The target is the excreted virulence factor EspC, or possibly one domain of it. The binding site is a largely helical surface with adjoining loops, and the binder is an antibody Fv.

Target sequence: MLEEKLDTLSQMMAQHMARPFPPGFRGLNIEDEDMVMLDADAYGWATRVLKGPLSAQYRSGLAQLTLACERVLPAIDDQYAAQYYEHVHDMVVLAAEIESLREK

Starting design: VH: QVHLVQSGAEVKKPGASVKVSCKASGYSSPIYYIHWVRQAPGQRLEWMGWILPYRGYERYSQKFQDRVTITRDTSASTAYMELSSLRSEDTAVYYCALGENDDFNIPIEIWGQGTMVTVSS VL: DIVMTQSPDSLAVSLGERATINCKSSQNTLDKNNYYHASAWYQQKPGQPPKLLFYWASNRASGVPDRFSGSGSGTDFTLTISSLQAEDVAVYYCHQSNYYTSTFGGGTKVEIK

Folding the sequences together gives this model.
């Protein structure tokens, strides 16, 4: 169960890396989020989760990233960019699910 | 083990440009920041900017933004810092540096050896 | 940009005595995504690059002796050397980052009295 979710997260991250960053989104802020930094934060946090359990102080960071993704998604008009950041959101949600299982 | 190796010392005249290289090795994550920090003789550390090679994104200090350009060559695992319109007060040691964590809010931990740039007429 | 005010500029302390260095940032140092103070302390000896002592206010870097302690929150941070040794003579810098930029304090030169 946990190992399957880790494998899925790893596959999602590889798929994400294969996709070009959305044109016009470098330097763009949506709902007070820098769209490059949100992407890099999400990927970095997912990388840490693949390496092992987060300490308790780090877990609230995942929750904040999830909320940030939920704020920006409705405001993205471009179809490609919307799909790109939906995948980002899905990675963060899966990373949070993994960490929830590690607490139990 | 992460290592940063910088290009050698440079002597420049006022008005010229200098481009310092920083080759990174021993890391596996695409999420890392290469910072550039300089220090004039006997003076404080000054942060100049960073580059995130991940999506080709960079930020500059307000002091240097009009004269500094930070770039990368991903095929060579190398970052570059170019400072233009050199003045004598730009004489300093120029460092590149990064943190080991995959979170881009980590502190600067690993430093290159430094590159002395001397600007004299 | 964050402004870092470090005090004192220089400090002369007898061997075995306590050295205290203070740093104040112009902005709250909490990391937006991680809920820690994105602050650090560095030690620099002549001819060497800086060495990390503490990150996230109070987390000790590897190999840093127990006599060093880092503390603080919000905008105020402190580096303490409980019993100064000869090898602790150096310039100490506080460092802050926000989400986008980074800043060093002006430095504190620590000398033996």
């Amino acid at each position: 169960m946990l190992e399957e979710k880790l494998d899925t997260l790893s596959q999602m991250m590889a798929q994400h890396m294969a996709r070009p960053f959305p044109p016009g989104f470098r330097g763009l802020n949506i709902e007070d989020e820098d769209m490059v930094m949100l992407d890099a934060d999400a990927y970095g946090w997912a990388t840490r989760v693949l390496k092992g359990p987060l300490s308790a102080q780090y877990r609230s960071g995942l929750a904040q990233l999830t909320l940030a993704c939920e704020r920006v998604l409705p405001a993205i008009d471009d179809q490609y960019a919307a799909q790109y950041y939906e995948h980002v959101h899905d990675m963060v949600v899966l990373a949070a699910e993994i960490e929830s299982l590690r607490e139990k | 083990q992460v290592h940063l190796v910088q290009s050698g010392a440079e002597v420049k005249k006022p008005g010229a440009s200098v481009k310092v290289s920083c080759k990174a090795s021993g890391y596996s994550s695409p999420i890392y920041y290469i910072h550039w920090v300089r220090q004039a003789p006997g003076q404080r550390l000054e942060w100049m900017g960073w580059i995130l090679p991940y999506r080709g994104y960079e930020r500059y200090s307000q002091k240097f933004q009009d004269r500094v350009t930070i770039t990368r060559d991903t095929s060579a695992s190398t970052a570059y810092m170019e400072l233009s319109s050199l003045r004598s007060e730009d004489t300093a040691v120029y460092y590149c540096a990064l943190g080991e964590n995959d979170d881009f809010n980590i502190p600067i931990e690993i430093w290159g050896q430094g590159t002395m740039v001397t600007v004299s007429s | 940009d964050i402004v870092m005010t470090q005090s004192p500029d220089s400090l002369a302390v007898s061997l075995g005595e306590r050295a205290t260095i203070n740093c104040k940032s112009s902005q709250n140092t909490l990391d937006k995504n991680n809920y820690y103070h994105a602050s650090a302390w560095y030690q620099q000896k002549p001819g060497q690059p800086p060495k990390l002592l503490f990150y996230w206010a109070s987390n000790r870097a590897s190999g840093v002796p127990d006599r060093f302690s880092g503390s603080g929150s919000g905008t105020d941070f402190t580096l303490t050397i409980s019993s100064l040794q000869a090898e602790d003579v150096a310039v100490y810098y506080c460092h802050q980052s926000n989400y986008y930029t980074s800043t060093f304090g002006g430095g504190t030169k620590v000398e033996i009295k």

Numbering is sequential along each chain, with no antibody scheme. Binder residues are marked heavy or light, and unmarked residues belong to the target. All structures and binding effects here come from computation, not experiment. Each step mutates the parent sequence, meaning the best design so far, and is compared with it.

What does light W56R do in CDR-L2? It is predicted to leave binding about the same. The tryptophan rests against Y58, which the arginine only grazes, so that ring contact seems dispensable. The parent sequence stays.

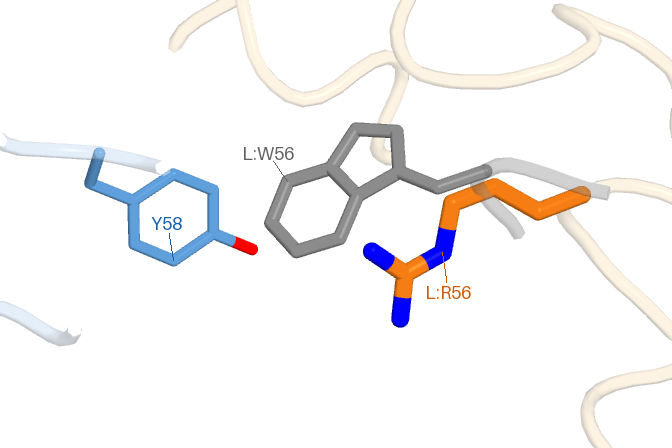
Light W56R near Y58, with the old side chain gray, the new one orange and target residues blue. Dashes in these pictures mark polar contacts in a single prediction; the text follows the consensus of the predictions, so the two can differ.

How does light Y36A fare in CDR-L1? The mutation is predicted to be harmless, with no gain, and is not kept. Alanine gives up the tyrosine's contacts with Q57 and Y58, again suggesting that this edge contributes little.

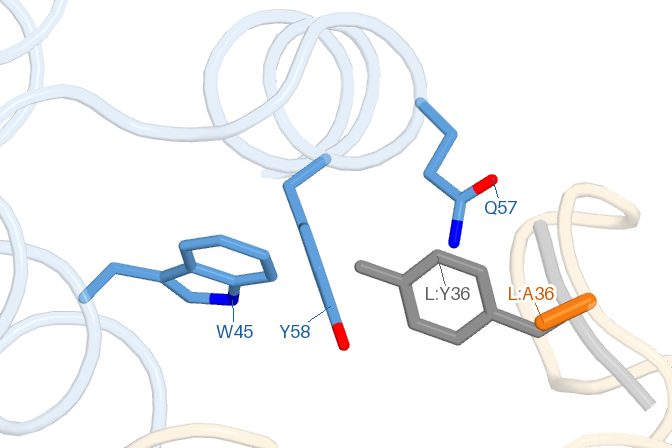
Light Y36A with target W45, Q57 and Y58.

What about heavy F104L in CDR-H3? Predicted binding hardly changes, so the parent sequence stands. Phenylalanine lies against D41 and leucine against M37, and either hydrophobic side chain appears acceptable.

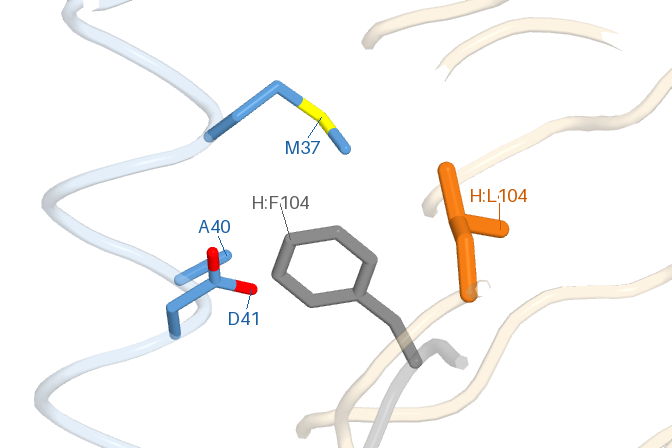
Heavy F104L with target M37, A40 and D41.

What follows from light Y99R in CDR-L3? It is predicted to strengthen binding and is carried forward. The tyrosine touches M37 and hydrogen-bonds to D41. Arginine keeps the M37 contact and forms a salt bridge with D41, probably suiting that carboxylate better than a neutral hydroxyl does.

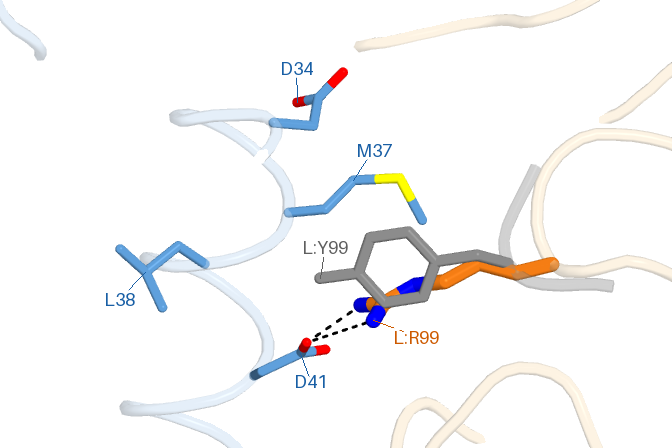
Light Y99R with target D34, M37, L38 and D41.

How does heavy S28E/I31L/Y54T compare? The combination is predicted to weaken binding and is dropped. In CDR-H1, heavy E28 loses the serine's faint contact with K51, and heavy L31 touches M17 and Y43 where isoleucine touched A40, Y43 and G44. In CDR-H2, threonine loses all the tyrosine's contacts, including hydrogen bonds to H16 and D39. This step cannot apportion the cost.

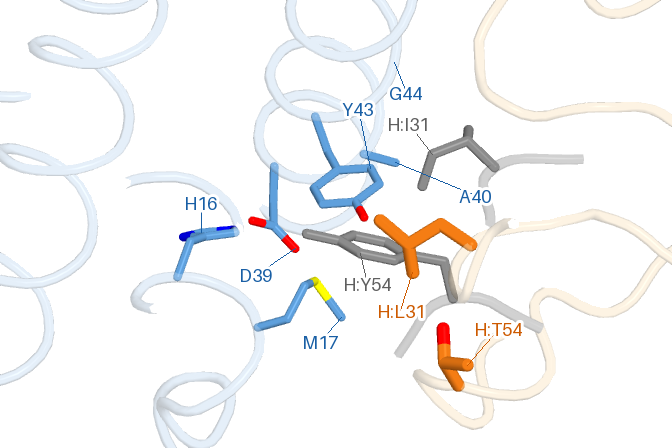
Heavy I31L/Y54T with target H16, M17, D39, A40, Y43 and G44.

What happens with heavy D103N and light W56R/N59T? Together they are predicted to be helpful and form the new parent sequence. In CDR-H3, heavy D103 had no stable contact, whereas asparagine touches D41 and hydrogen-bonds to W45 and the G61 backbone. Removing a negative charge may ease the approach to D41. Light R56 loses the Y58 contact, and light position 59 stays clear of the target. Light W56R was neutral alone, but neither other mutation is isolated, so the credit belongs to the set.

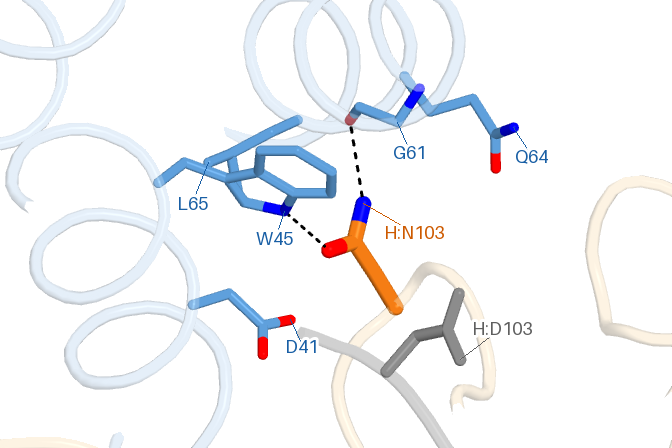
Heavy D103N with target D41, W45, G61, Q64 and L65.

What is the effect of heavy R55G in CDR-H2? It is predicted to weaken binding greatly and is discarded. Arginine lies against F21, forms a salt bridge with D39 and hydrogen-bonds to Y84. Glycine keeps only the backbone hydrogen bond to R26, so this pocket seems to need a substantial side chain.

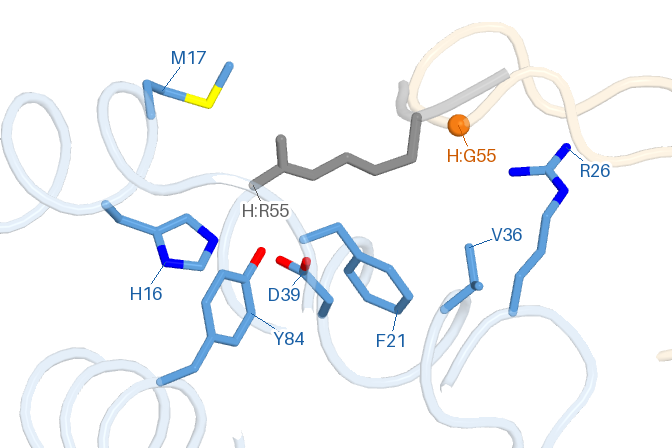
Heavy R55G with target H16, M17, F21, R26, V36, D39 and Y84.

How does heavy Y54L/Y57D/F104S turn out? It is predicted to be very harmful, and the parent sequence remains. Heavy L54 merely brushes M17, losing the tyrosine's hydrogen bonds. Heavy Y57, in CDR-H2, covered G27, D34, V36 and M37 and hydrogen-bonded to D34, while aspartate retains only V36. Heavy S104 gives up W45 and Y58. Lost aromatic surface and added negative charge near D34 are plausible causes, though neither is isolated.

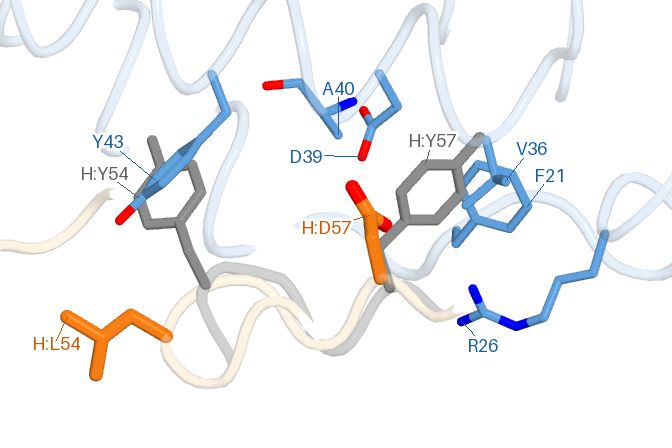
Heavy Y57D/Y54L, with the old binder laid onto the new pose, beside target F21, R26, V36, D39, A40 and Y43.

What does heavy G99S do in CDR-H3? It is predicted to be harmless but no better, and is left behind. Neither residue holds a target contact, and the gains and losses of its loop neighbours apparently cancel.

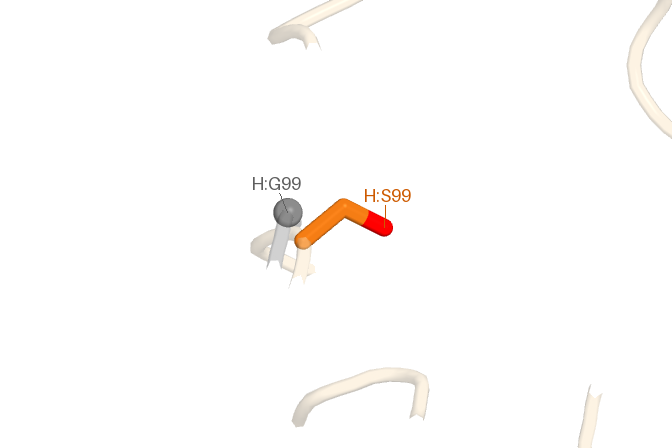
Heavy G99S, with no target residue close enough to draw.

And heavy G56K in CDR-H2? Binding is predicted to weaken, so glycine stays. Its backbone hydrogen bond to R26 gives way to a faint contact. Lysine may restrict the backbone's shape, and it puts positive charge near an arginine.

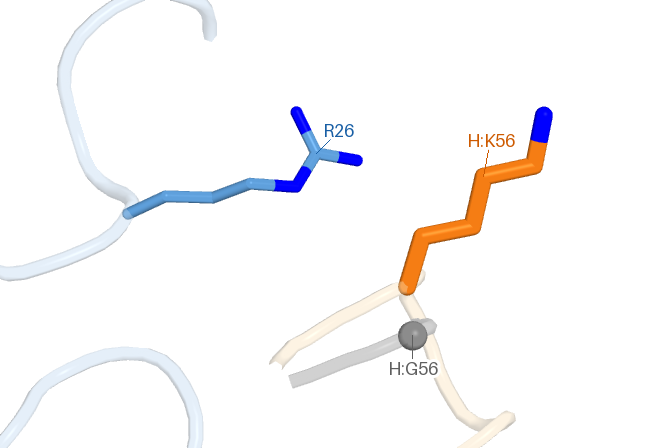
Heavy G56K beside target R26.

What comes of heavy S28A? This mutation is predicted to be harmful and is set aside. In this parent sequence, serine hydrogen-bonds to K51 through both side chain and backbone, while alanine makes no lasting contact. The hydroxyl probably helps anchor CDR-H1.

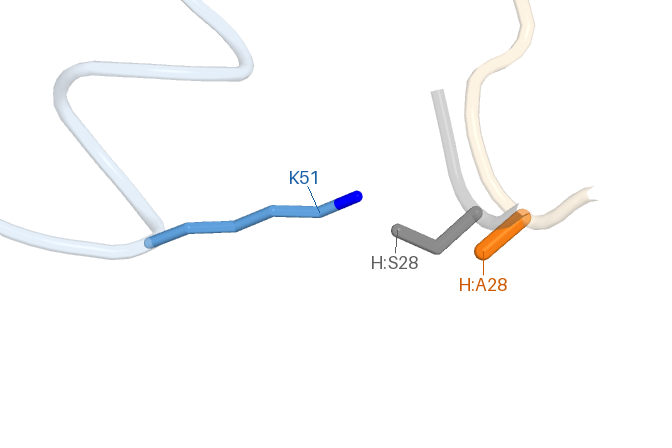
Heavy S28A beside target K51.

How does heavy R55Y fare? It is predicted to strengthen binding and joins the parent sequence. The D39 salt bridge and the bonds to R26 and Y84 go, but tyrosine nestles against F21, V36, D39 and A40, hydrogen-bonding to D39 and the A40 backbone. Filling the pocket while satisfying D39 appears to matter more than charge. The pose also shifts, bringing heavy P30 and I31 onto M17 and breaking the hydrogen bond from heavy S28 to K51, so the gain may not be purely local.

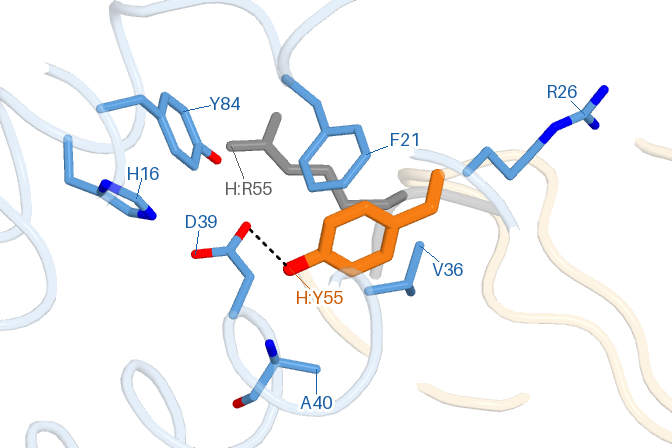
Heavy R55Y with target H16, F21, R26, V36, D39, A40 and Y84.

What about heavy Y55W with light N33Q/Y100R? The set is predicted to weaken binding and is not adopted. Tryptophan fills the same pocket and still bonds to D39, but trades the A40 backbone bond for one to R26. In CDR-L1, light Q33 hydrogen-bonds to target E33, where asparagine touched Q64. In CDR-L3, light R100 loses the tyrosine's hold on D34 and M37. That loss is a likely contributor, though untested alone, and shows that arginine near an aspartate need not form a salt bridge.

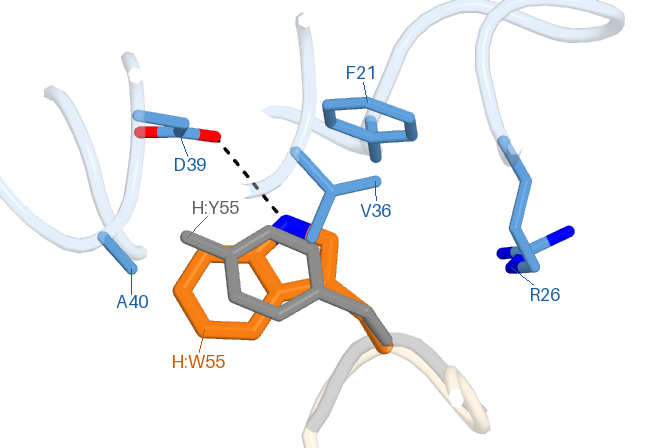
Heavy Y55W with target F21, R26, V36, D39 and A40.

What does heavy E58R do in CDR-H2? Predicted binding is essentially unchanged, and the parent sequence holds. Neither side chain steadily contacts the target, which probably explains why reversing the charge matters little.

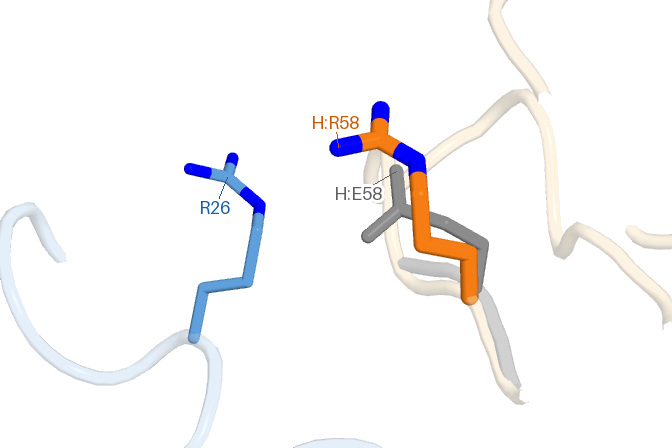
Heavy E58R near target R26.

How does heavy I31L do alone? It is predicted to be harmful, so isoleucine stays. Both residues touch M17 and Y43, and although heavy F104 loses D41, the contacts do not clearly explain the result. This mutation may also have contributed to the earlier decline with heavy S28E/I31L/Y54T.

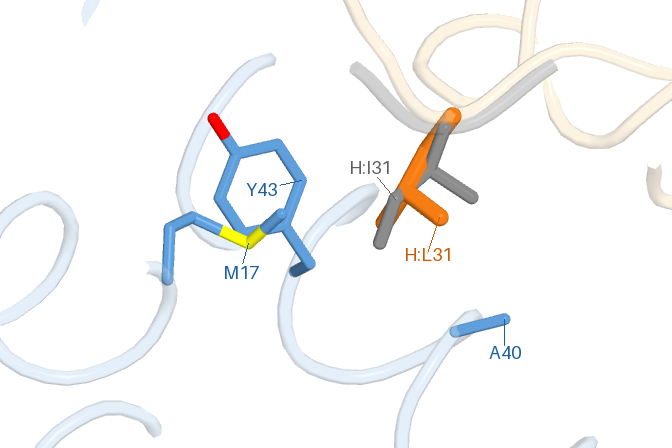
Heavy I31L with target M17, A40 and Y43.

What happens with heavy N101F in CDR-H3? It is predicted to be neutral and is not retained. Asparagine's hydrogen bond to the A40 backbone is exchanged for ring contacts with M37, A40 and D41, apparently an even trade.

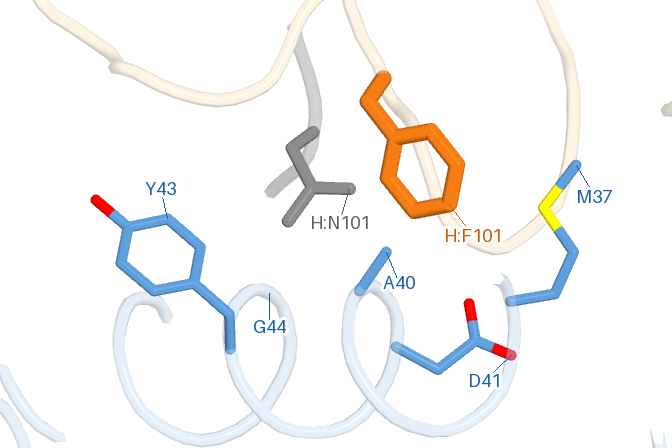
Heavy N101F with target M37, A40, D41, Y43 and G44.

What is the effect of heavy Y54A? The mutation is predicted to be harmless, without benefit, and the parent sequence stands. Alanine makes no stable contact, but in the shifted pose the tyrosine touches only M17. Heavy Y55 now engages D39 and A40, so heavy Y54 may have mattered more before that mutation.

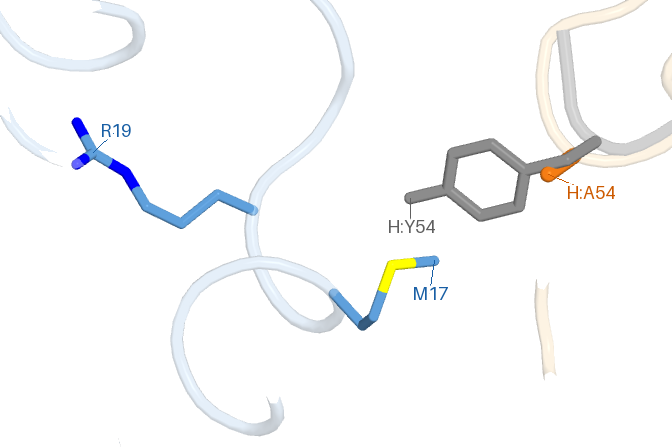
Heavy Y54A with target M17 and R19.

The best design carries heavy R55Y/D103N and light W56R/N59T/Y99R. It is predicted to bind far more strongly than the starting design, with a confidently modelled interface.

Final design: VH: QVHLVQSGAEVKKPGASVKVSCKASGYSSPIYYIHWVRQAPGQRLEWMGWILPYYGYERYSQKFQDRVTITRDTSASTAYMELSSLRSEDTAVYYCALGENDNFNIPIEIWGQGTMVTVSS VL: DIVMTQSPDSLAVSLGERATINCKSSQNTLDKNNYYHASAWYQQKPGQPPKLLFYRASTRASGVPDRFSGSGSGTDFTLTISSLQAEDVAVYYCHQSNRYTSTFGGGTKVEIK

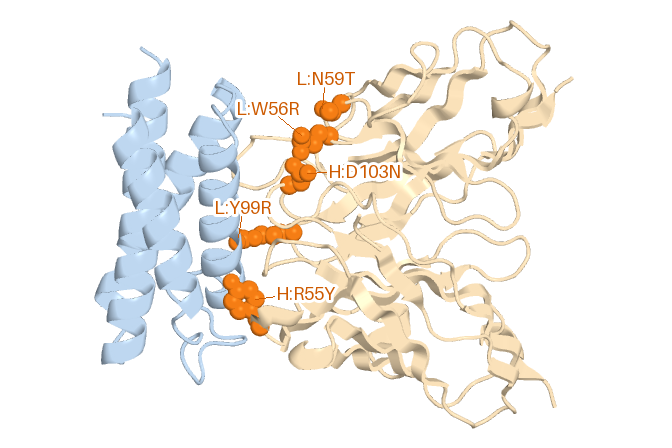
The final complex, with the target pale blue, the binder pale orange and side chains that differ from the start as orange spheres.

The predictions favor a binder centred on the target's stretch from D34 to D41. The best-supported choices are tyrosine at heavy 55, filling the pocket by F21 and V36 while hydrogen-bonding to D39, and arginine at light 99, pairing with D41. Combined mutations give less certain support for tyrosines at heavy 57 and light 100, against D34 and M37, and for neutral asparagine at heavy 103, which bonds to R48 in the final pose. The predictions also favor isoleucine at heavy 31 and, as tested before the pose shifted, glycine at heavy 56 and serine at heavy 28.

They argue against emptying the heavy 55 pocket, placing lysine beside R26 or removing several interface aromatics at once. The light-chain rings near Y58, heavy 58, 99 and 101, and heavy 54 once heavy Y55 is present, all tolerate the changes tried but offer no predicted gain on their own.